Antibody Fv variants against ribosomal protein uL29

The binder covers a mostly helical surface of large ribosomal subunit protein uL29 from Buchnera aphidicola subsp. Baizongia pistaciae. Exposed leucine, isoleucine, methionine and phenylalanine side chains lie there among polar and basic groups, with acidic residues toward the C-terminus.

Target sequence: MKKVEIKKKTIKELNIELMNLLREQFNLTLQHSAKKLQQSHLLQHVRRNIAQVNTILAEKEKECD

Starting Fv, heavy and light variable domains: VH: QVQLVQSGAEVKKPGASVKVSCKASGYTFTNLRINWMRQAPGQGLEWMGWINPSNGETTYADKFQGRVTFTLDTSISTAYMELSRLRSDDTAVYYCARRNFAHFFYPFKYWGQGTLVTVSS VL: DVVMTQSPLSLPVTLGQPASISCRSSQSPLSIDSLLYRHWYLQKPGQSPQLLIYLLSLRYSGVPDRFSGSGSGTDFTLKISRVEAEDVGVYYCMQSSQLPYTFGQGTKLEIK

Computed backbone of the complex, before any changes:
């Protein structure tokens, strides 16, 4: 997901996205520990997306101060 | 920026009541619940409940139901916690706290400085 | 009420060594969301508690990457890869999946 597209989302949408990403990360982590994860780059991708969402949420918090 | 400033320390006798204030600044007061916690000396944290400044709704932990009352004065962006029928085991530091505005799932990002309430005969 | 049980309650550590604190909830999470609503706080001496880890594994802004959180089932863990002097204080786990919100007893981390 591109940073520009993430910045267009509302705070509510970003929080929903964060929870979806965390659920995905948990499921991919279970697959990885069970040696069933065929595409290991998926876990890296979801971690990067989580970091991007958190960065934008932190920026939005500062805008409200 | 965001600040929660609490009233000063109090010394009370058993059976009395105490009212702790928590003045919020740096944000729109009515947007977020104000949580109350306490911490007895040398002990852990205990959640007491919250009040929603947008509609006045309260939730109290069962342990405090009937003894604690949360109120607001929105004109001065202040929340109050009143604890009645005080006992010596109510001696604690009392905290107000709220979550992060943008991260919905951060419990208790911003904390007041704490108010020591001492209950002694 | 969900009881959160921390161990150890006292944790003397040599500077630069790793530390690990575990927290056990009295009830199994009913969903992945319930598992995710687990957090860690640090209360430094004379201060209010401060958020370290939220949603099981996410570091709050400005928290060093030597702190990490993980968990599954009823158990979750805070790890510090290399303890520094500024890490001294009491660590609390916390659950926010159901009311009342509950905290662990605290783990006092000290430098030997």

Every structure and binding outcome described here comes from computational prediction, and none has been measured. Binder residues carry H: for the heavy chain or L: for the light chain, and target residues have no prefix. Numbering runs sequentially along each chain.

In the starting model, CDR-H3 lies against Ile11, Lys12, Asn15 and Met19 and reaches the stretch from Asn54 to Cys64. The light chain covers Met19, Leu22, Arg23 and Phe26 and also meets Ile50 and Asn54. Each variant is compared with the parent sequence, meaning the best design up to that point.

H:N100S is predicted to bind more tightly than the start. In CDR-H3, the asparagine rests against Glu61, whereas the shorter serine forms a hydrogen bond to it, and H:Lys109 gains a salt bridge to the same glutamate. A small hydroxyl group plausibly fits well beside the carboxylate in this setting. The variant becomes the parent sequence.

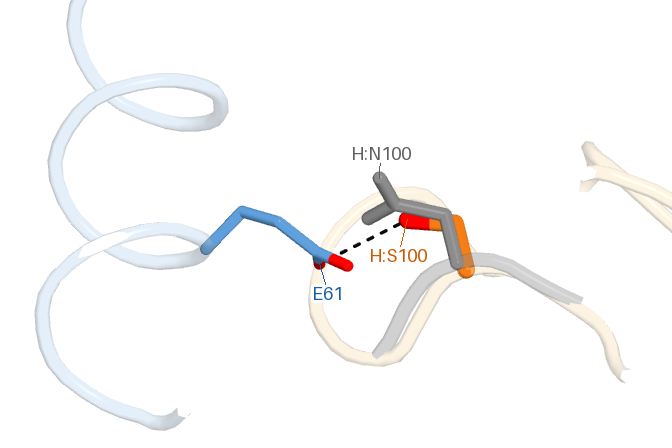
H:N100S beside Glu61, with the old side chain in gray, the new one in orange and the target in blue. Throughout, dashed lines are the polar contacts of just the one model drawn; some don't hold up in repeat predictions, and the text doesn't count them.

H:K109A + L:I32V ranks about level with the parent sequence, which stays in place. Alanine gives up the salt bridge to Glu61, while valine in CDR-L1 touches Arg23 and Phe26 just as isoleucine does. The smaller branched side chain seems adequate, and the salt bridge may contribute little.

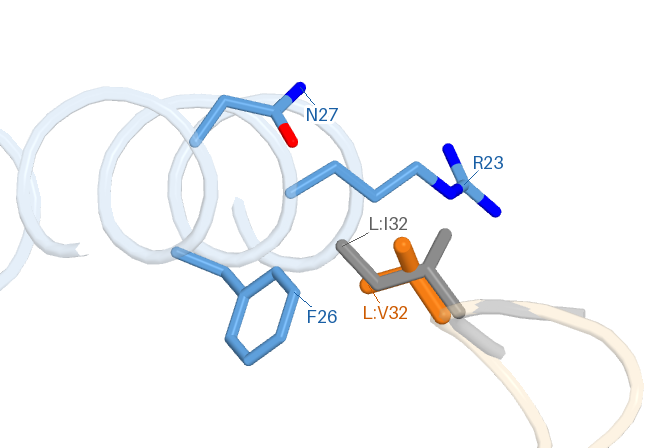
L:I32V with Arg23, Phe26 and Asn27.

L:L55F + L:S57R ranks far worse and is dropped. In the parent's CDR-L2, L:Leu55 sits on Met19 and Leu22, and L:Ser57 only grazes Leu22 and Gln25. The variant cannot be placed reliably on the target, so its contacts offer no explanation. Crowding by the rigid ring or the long, charged arginine is possible.

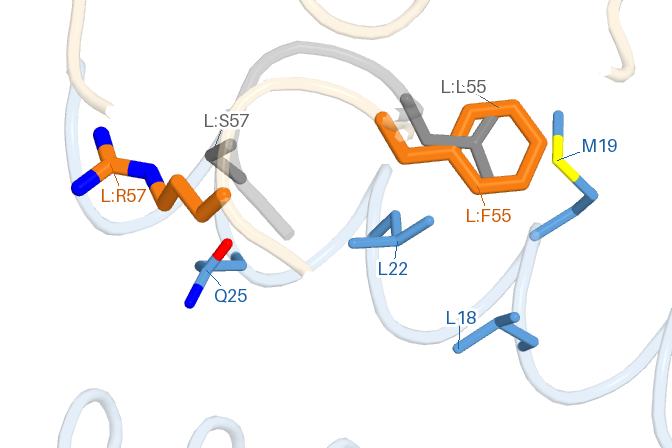
L:L55F + L:S57R with Leu18, Met19, Leu22 and Gln25.

H:K109N + L:Y37W is expected to reduce affinity and is not kept. Asparagine loses the salt bridge to Glu61. In CDR-L1, tryptophan fails to keep the tyrosine's contact with Met19, and L:Leu55 comes off that methionine too. The larger indole may disturb the local packing, though the two edits are not separated here.

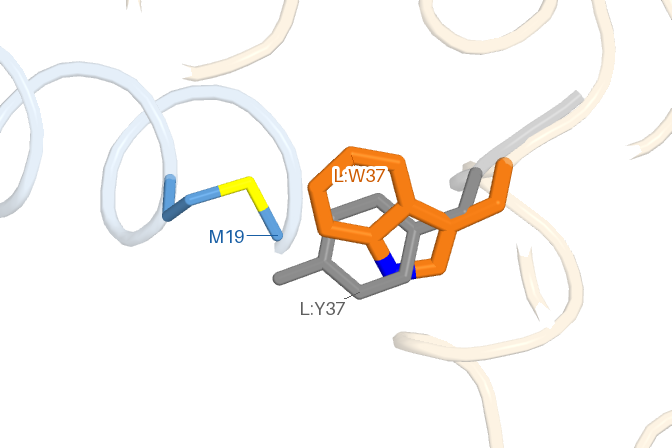
L:Y37W with Met19.

H:K109A alone leaves predicted binding essentially unchanged, so the parent sequence stands. Both the Glu61 salt bridge and the hydrogen bond from H:His103 to Asn54 disappear without evident cost. The lysine therefore looks dispensable, which points to the tryptophan as the likelier liability in the preceding variant.

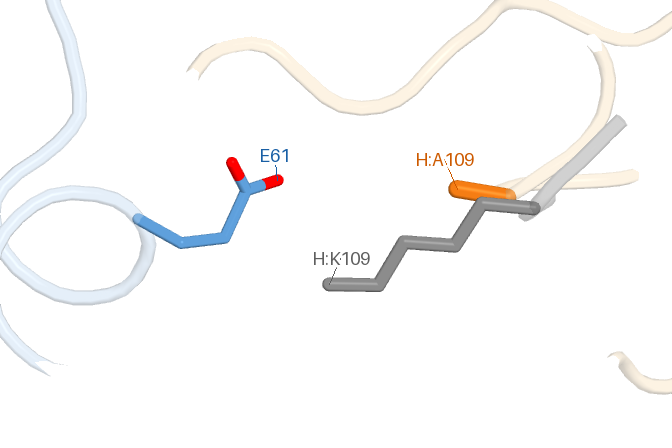
H:K109A with Glu61.

L:L36E is predicted to destabilize the complex and is set aside. This CDR-L1 leucine lies on Met19 and Leu22, where glutamate finds no lasting contact. Nearby, L:Ile32 leaves Arg23 and Phe26, and L:Asp33 trades its salt bridge with Arg23 for a backbone hydrogen bond. New contacts from H:His103 and H:Phe105 to Leu18 do not compensate. A carboxylate is costly to strip of water and probably suits this nonpolar patch poorly.

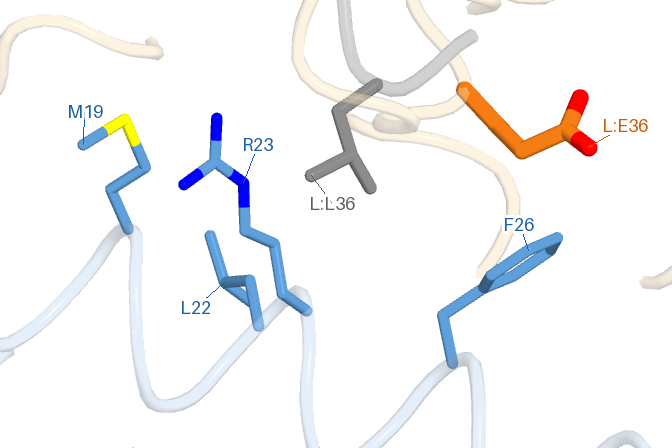
L:L36E with Met19, Leu22, Arg23 and Phe26.

H:A102V + L:Y37L is expected to enhance affinity, and both edits enter the parent sequence. Valine keeps the alanine's backbone hydrogen bond to Asn15 and its contacts with Leu57 and Glu61, and extends to Lys60 and Cys64. L:Leu37 gives up Met19, while L:Tyr60 now leans on Glu61 and hydrogen-bonds to it. The backbone bonds from H:101 and H:102 to Glu61 are lost, as are the H:Lys109 salt bridge and the bond from H:His103 to Asn54. Fuller packing by valine may outweigh these losses, but either edit could be responsible.

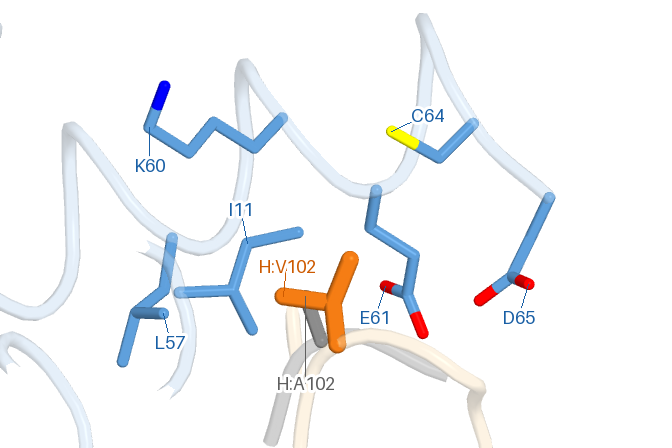
H:A102V with Leu57, Lys60, Glu61 and Cys64.

H:V102I + H:F104N is predicted to bind far more weakly and is discarded. Isoleucine retains the valine's contacts and adds Ile11. H:Phe104 spreads over Ile11, Lys12 and Asn15, with a backbone hydrogen bond to Asn15, but its asparagine replacement merely brushes Asn15. At Glu61, L:Tyr60 lets go and the H:Lys109 salt bridge returns. Losing the ring's broad nonpolar face is the likelier cause.

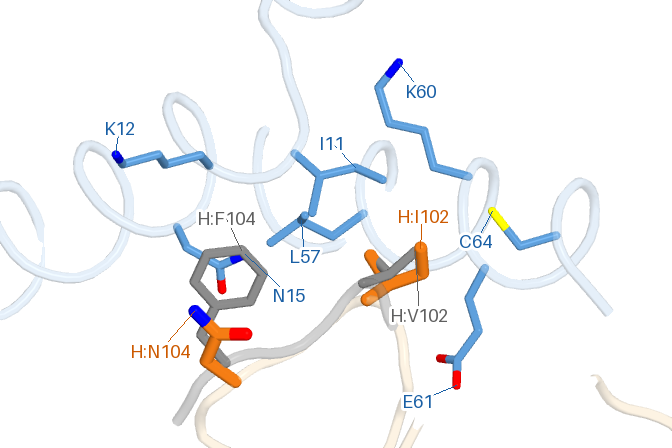
H:V102I + H:F104N with Ile11, Lys12, Asn15, Leu57 and Glu61.

H:S100H + H:Y106A ranks better and becomes the parent sequence. By this stage the serine hydrogen-bonds to both Glu61 and Asp65. Histidine keeps the Asp65 bond and lies against Glu61, while alanine removes a tyrosine that only skims Glu61. H:His103 gains a hydrogen bond to Glu61, although H:Val102 loses Cys64 and H:Tyr110 loses its bond to Asp65. An imidazole can both pack and donate a hydrogen bond, which may suit this acidic end, but removing the tyrosine could also help the loop settle.

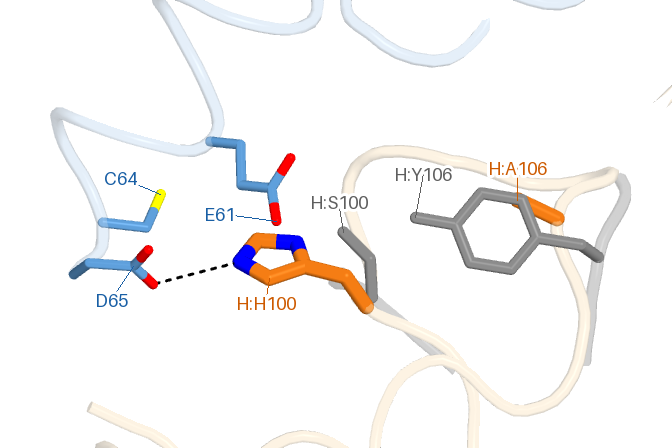
H:S100H + H:Y106A with Glu61, Cys64 and Asp65.

H:Y110R + L:Y54S is predicted to bind more weakly and is not adopted. Arginine turns a marginal contact with Glu61 and Asp65 into a salt bridge with Asp65. Serine loses the hydrogen bond that the framework residue L:Tyr54 makes to the target's Asn54, and L:Tyr60 no longer rests on Glu61. The new charge pair apparently cannot make up for what is removed.

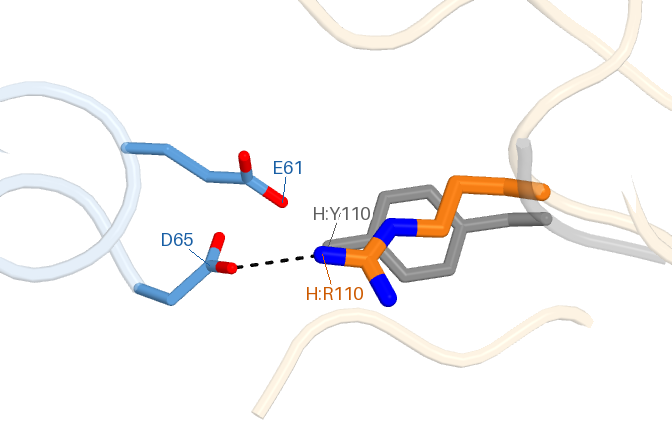
H:Y110R with Glu61 and Asp65.

H:V102A + H:F104P ranks worse, leaving the parent sequence unchanged. Alanine touches Ile11 but gives up Leu57, Lys60 and Glu61. Proline, which has no backbone NH, still touches Asn15 but loses the hydrogen bond to it, along with Ile11 and Lys12. H:Phe105 also slips off Asn15. Both edits thin the packing of the loop, and both may contribute.

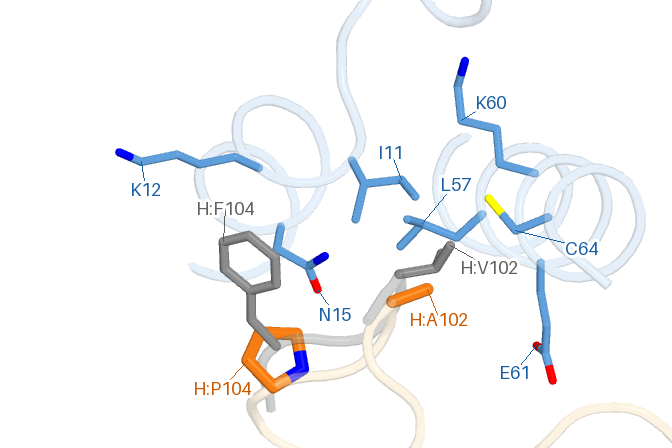
H:V102A + H:F104P with Ile11, Lys12, Asn15, Leu57, Lys60 and Glu61.

H:H100N + H:V102L is expected to reduce affinity and is dropped. Asparagine hydrogen-bonds to Glu61 but not to Asp65. Leucine picks up Ile11 at the expense of Leu57, and L:Tyr60 loses its packing against Glu61. A bond to Glu61 is evidently not enough, and the reach to Asp65 or the fit of valine against Leu57 may matter more.

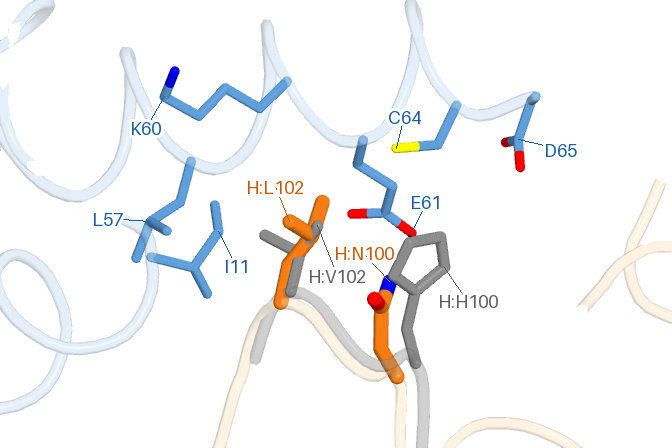
H:H100N + H:V102L with Ile11, Leu57, Glu61 and Asp65.

L:L55M + L:L58F is predicted to destabilize the complex and is not carried forward. Methionine meets Met19 and Leu22 as leucine does. The phenylalanine, also in CDR-L2, keeps Leu18 and Leu22 and adds Ile50 and Asn54. These contacts do not explain the decline, and touching more of the target need not mean fitting it better.

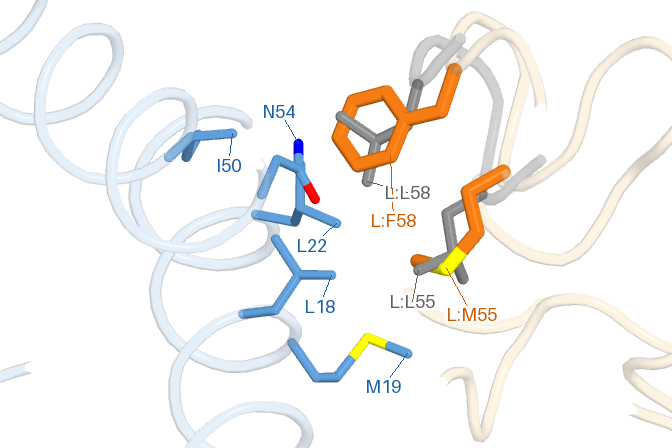
L:L55M + L:L58F with Leu18, Met19, Leu22, Ile50 and Asn54.

With H:H103F + H:F104Q, the design ranks worse and the parent sequence is retained. H:Phe103 lies on Leu57, Ala58 and Glu61 but cannot supply the histidine's hydrogen bond to Glu61. Glutamine holds Asn15 while releasing Ile11 and Lys12. Elsewhere L:Leu36 gains Met19, but H:His100 loses its Asp65 bond and L:Tyr60 its packing on Glu61. The pair may be mismatched at both sites, putting a nonpolar ring by a carboxylate and an amide by Ile11.

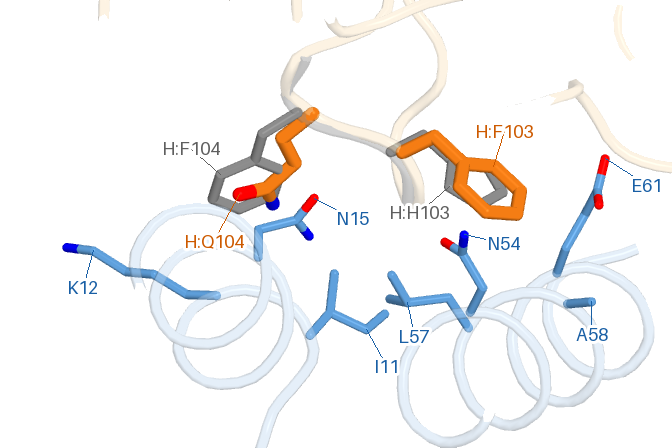
H:H103F + H:F104Q with Ile11, Lys12, Asn15, Leu57, Ala58 and Glu61.

Weaker binding is predicted for H:F101Y + H:F105M, which is set aside. Tyrosine keeps Cys64 but loses Ile11, and methionine keeps Met19 but loses Asn15. Although both edits are conservative, each phenylalanine seems to span its part of the surface better than its replacement does. Their separate costs are unknown.

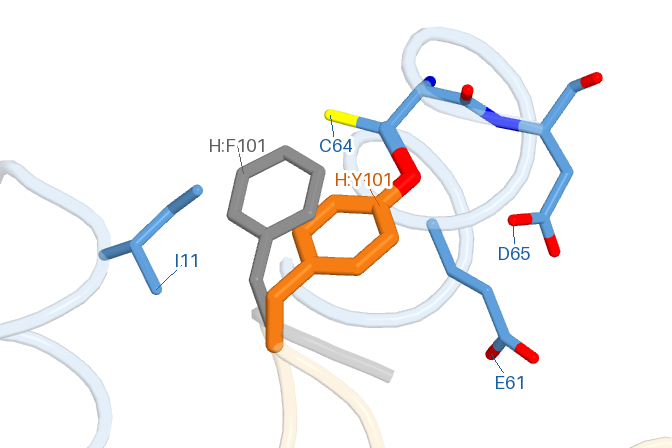
H:F101Y with Ile11, Glu61, Cys64 and Asp65.

H:V102A + H:F104D is expected to reduce affinity and is not kept. Alanine contacts Ile11 and Glu61 but falls short of Leu57 and Lys60. Aspartate stays on Asn15 and loses Ile11 and Lys12, forming no salt bridge with the lysine. The backbone bonds to Asn15 survive, which suggests that they cannot stand in for side-chain packing.

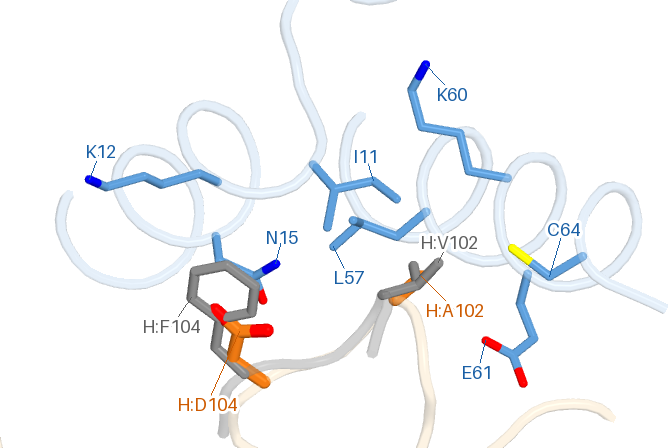
H:V102A + H:F104D with Ile11, Lys12, Asn15, Leu57, Lys60 and Glu61.

L:Y54K + L:L55W is predicted to destabilize the complex severely and is discarded. Lysine hydrogen-bonds to Asn15 in place of Asn54. Tryptophan keeps Met19 and Leu22 and spreads onto Asn15 and Leu18. Both variants with an aromatic residue at L:55 fare very badly, hinting at limited room, though each carries a second edit.

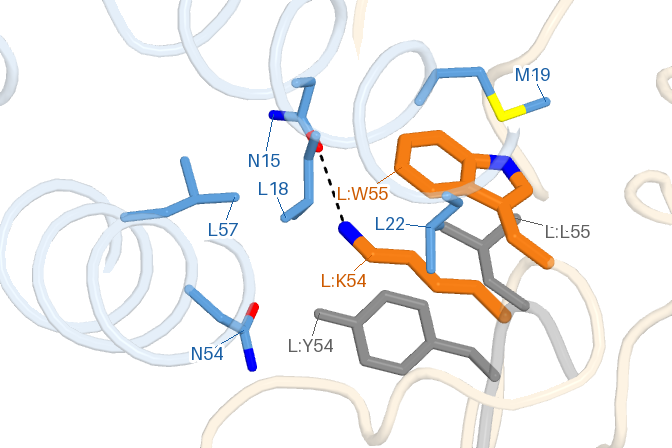
L:Y54K + L:L55W with Asn15, Leu18, Met19, Leu22 and Asn54.

H:F101L + L:Y54V ranks worse and is not adopted. Leucine does not maintain the phenylalanine's contacts with Ile11 and Cys64, valine has no hydroxyl to offer Asn54, and L:Tyr60 stops packing against Glu61. Both replacements are probably too short to reach their partners.

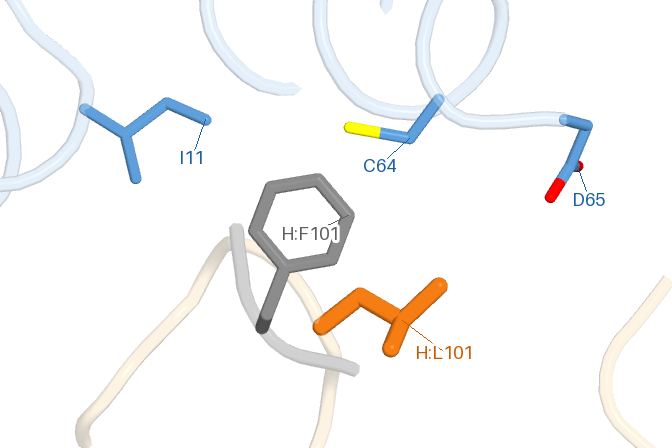
H:F101L with Ile11, Cys64 and Asp65.

The best design overall is the parent sequence reached with H:S100H + H:Y106A. It differs from the start by H:N100H + H:A102V + H:Y106A + L:Y37L, ranks far better, and has a confidently predicted interface.

Final sequence: VH: QVQLVQSGAEVKKPGASVKVSCKASGYTFTNLRINWMRQAPGQGLEWMGWINPSNGETTYADKFQGRVTFTLDTSISTAYMELSRLRSDDTAVYYCARRHFVHFFAPFKYWGQGTLVTVSS VL: DVVMTQSPLSLPVTLGQPASISCRSSQSPLSIDSLLLRHWYLQKPGQSPQLLIYLLSLRYSGVPDRFSGSGSGTDFTLKISRVEAEDVGVYYCMQSSQLPYTFGQGTKLEIK

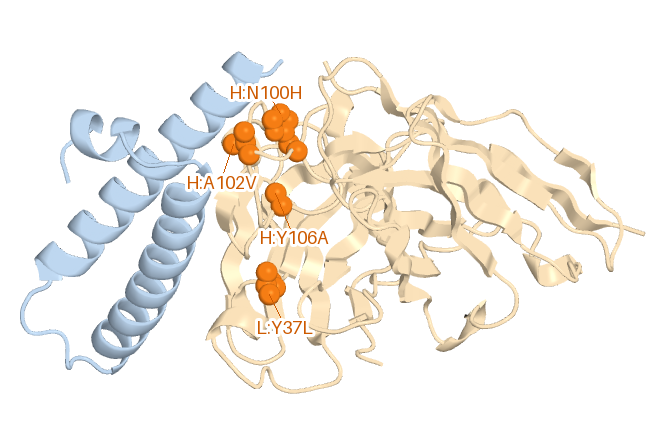
The whole final complex, with the target in pale blue, the binder in pale orange and the side chains that differ from the start as orange spheres.

The predictions favor a largely hydrophobic CDR-H3 with hydrogen-bonding groups toward the target's acidic end. H:Phe104 covers Ile11, Lys12 and Asn15, and every variant replacing it ranks worse, though always alongside another edit. H:Phe101 and H:Phe105 extend that cover to Cys64 and Met19, while the compact, branched H:Val102 fits against Leu57, Lys60 and Glu61. The backbones of H:Val102 and H:Phe104 hold Asn15. Glu61 and Asp65 are met by the polar rings of H:His100, H:His103 and L:Tyr60, whereas salt bridges from H:109 or H:110 show no clear benefit. Neither H:106 nor L:37 appears to need its tyrosine.

On the light chain, the predictions favor leucines at L:36, L:55 and L:58 over the patch formed by Leu18, Met19 and Leu22, and a tyrosine at L:54 to reach Asn54. Isoleucine or valine at L:32 serves beside Arg23 and Phe26, along with L:Asp33 and L:Leu35. The models argue against a negative charge at L:36 and, less directly, against aromatic bulk at L:55, tryptophan at L:37, short side chains at L:54, and polar residues or proline at H:104.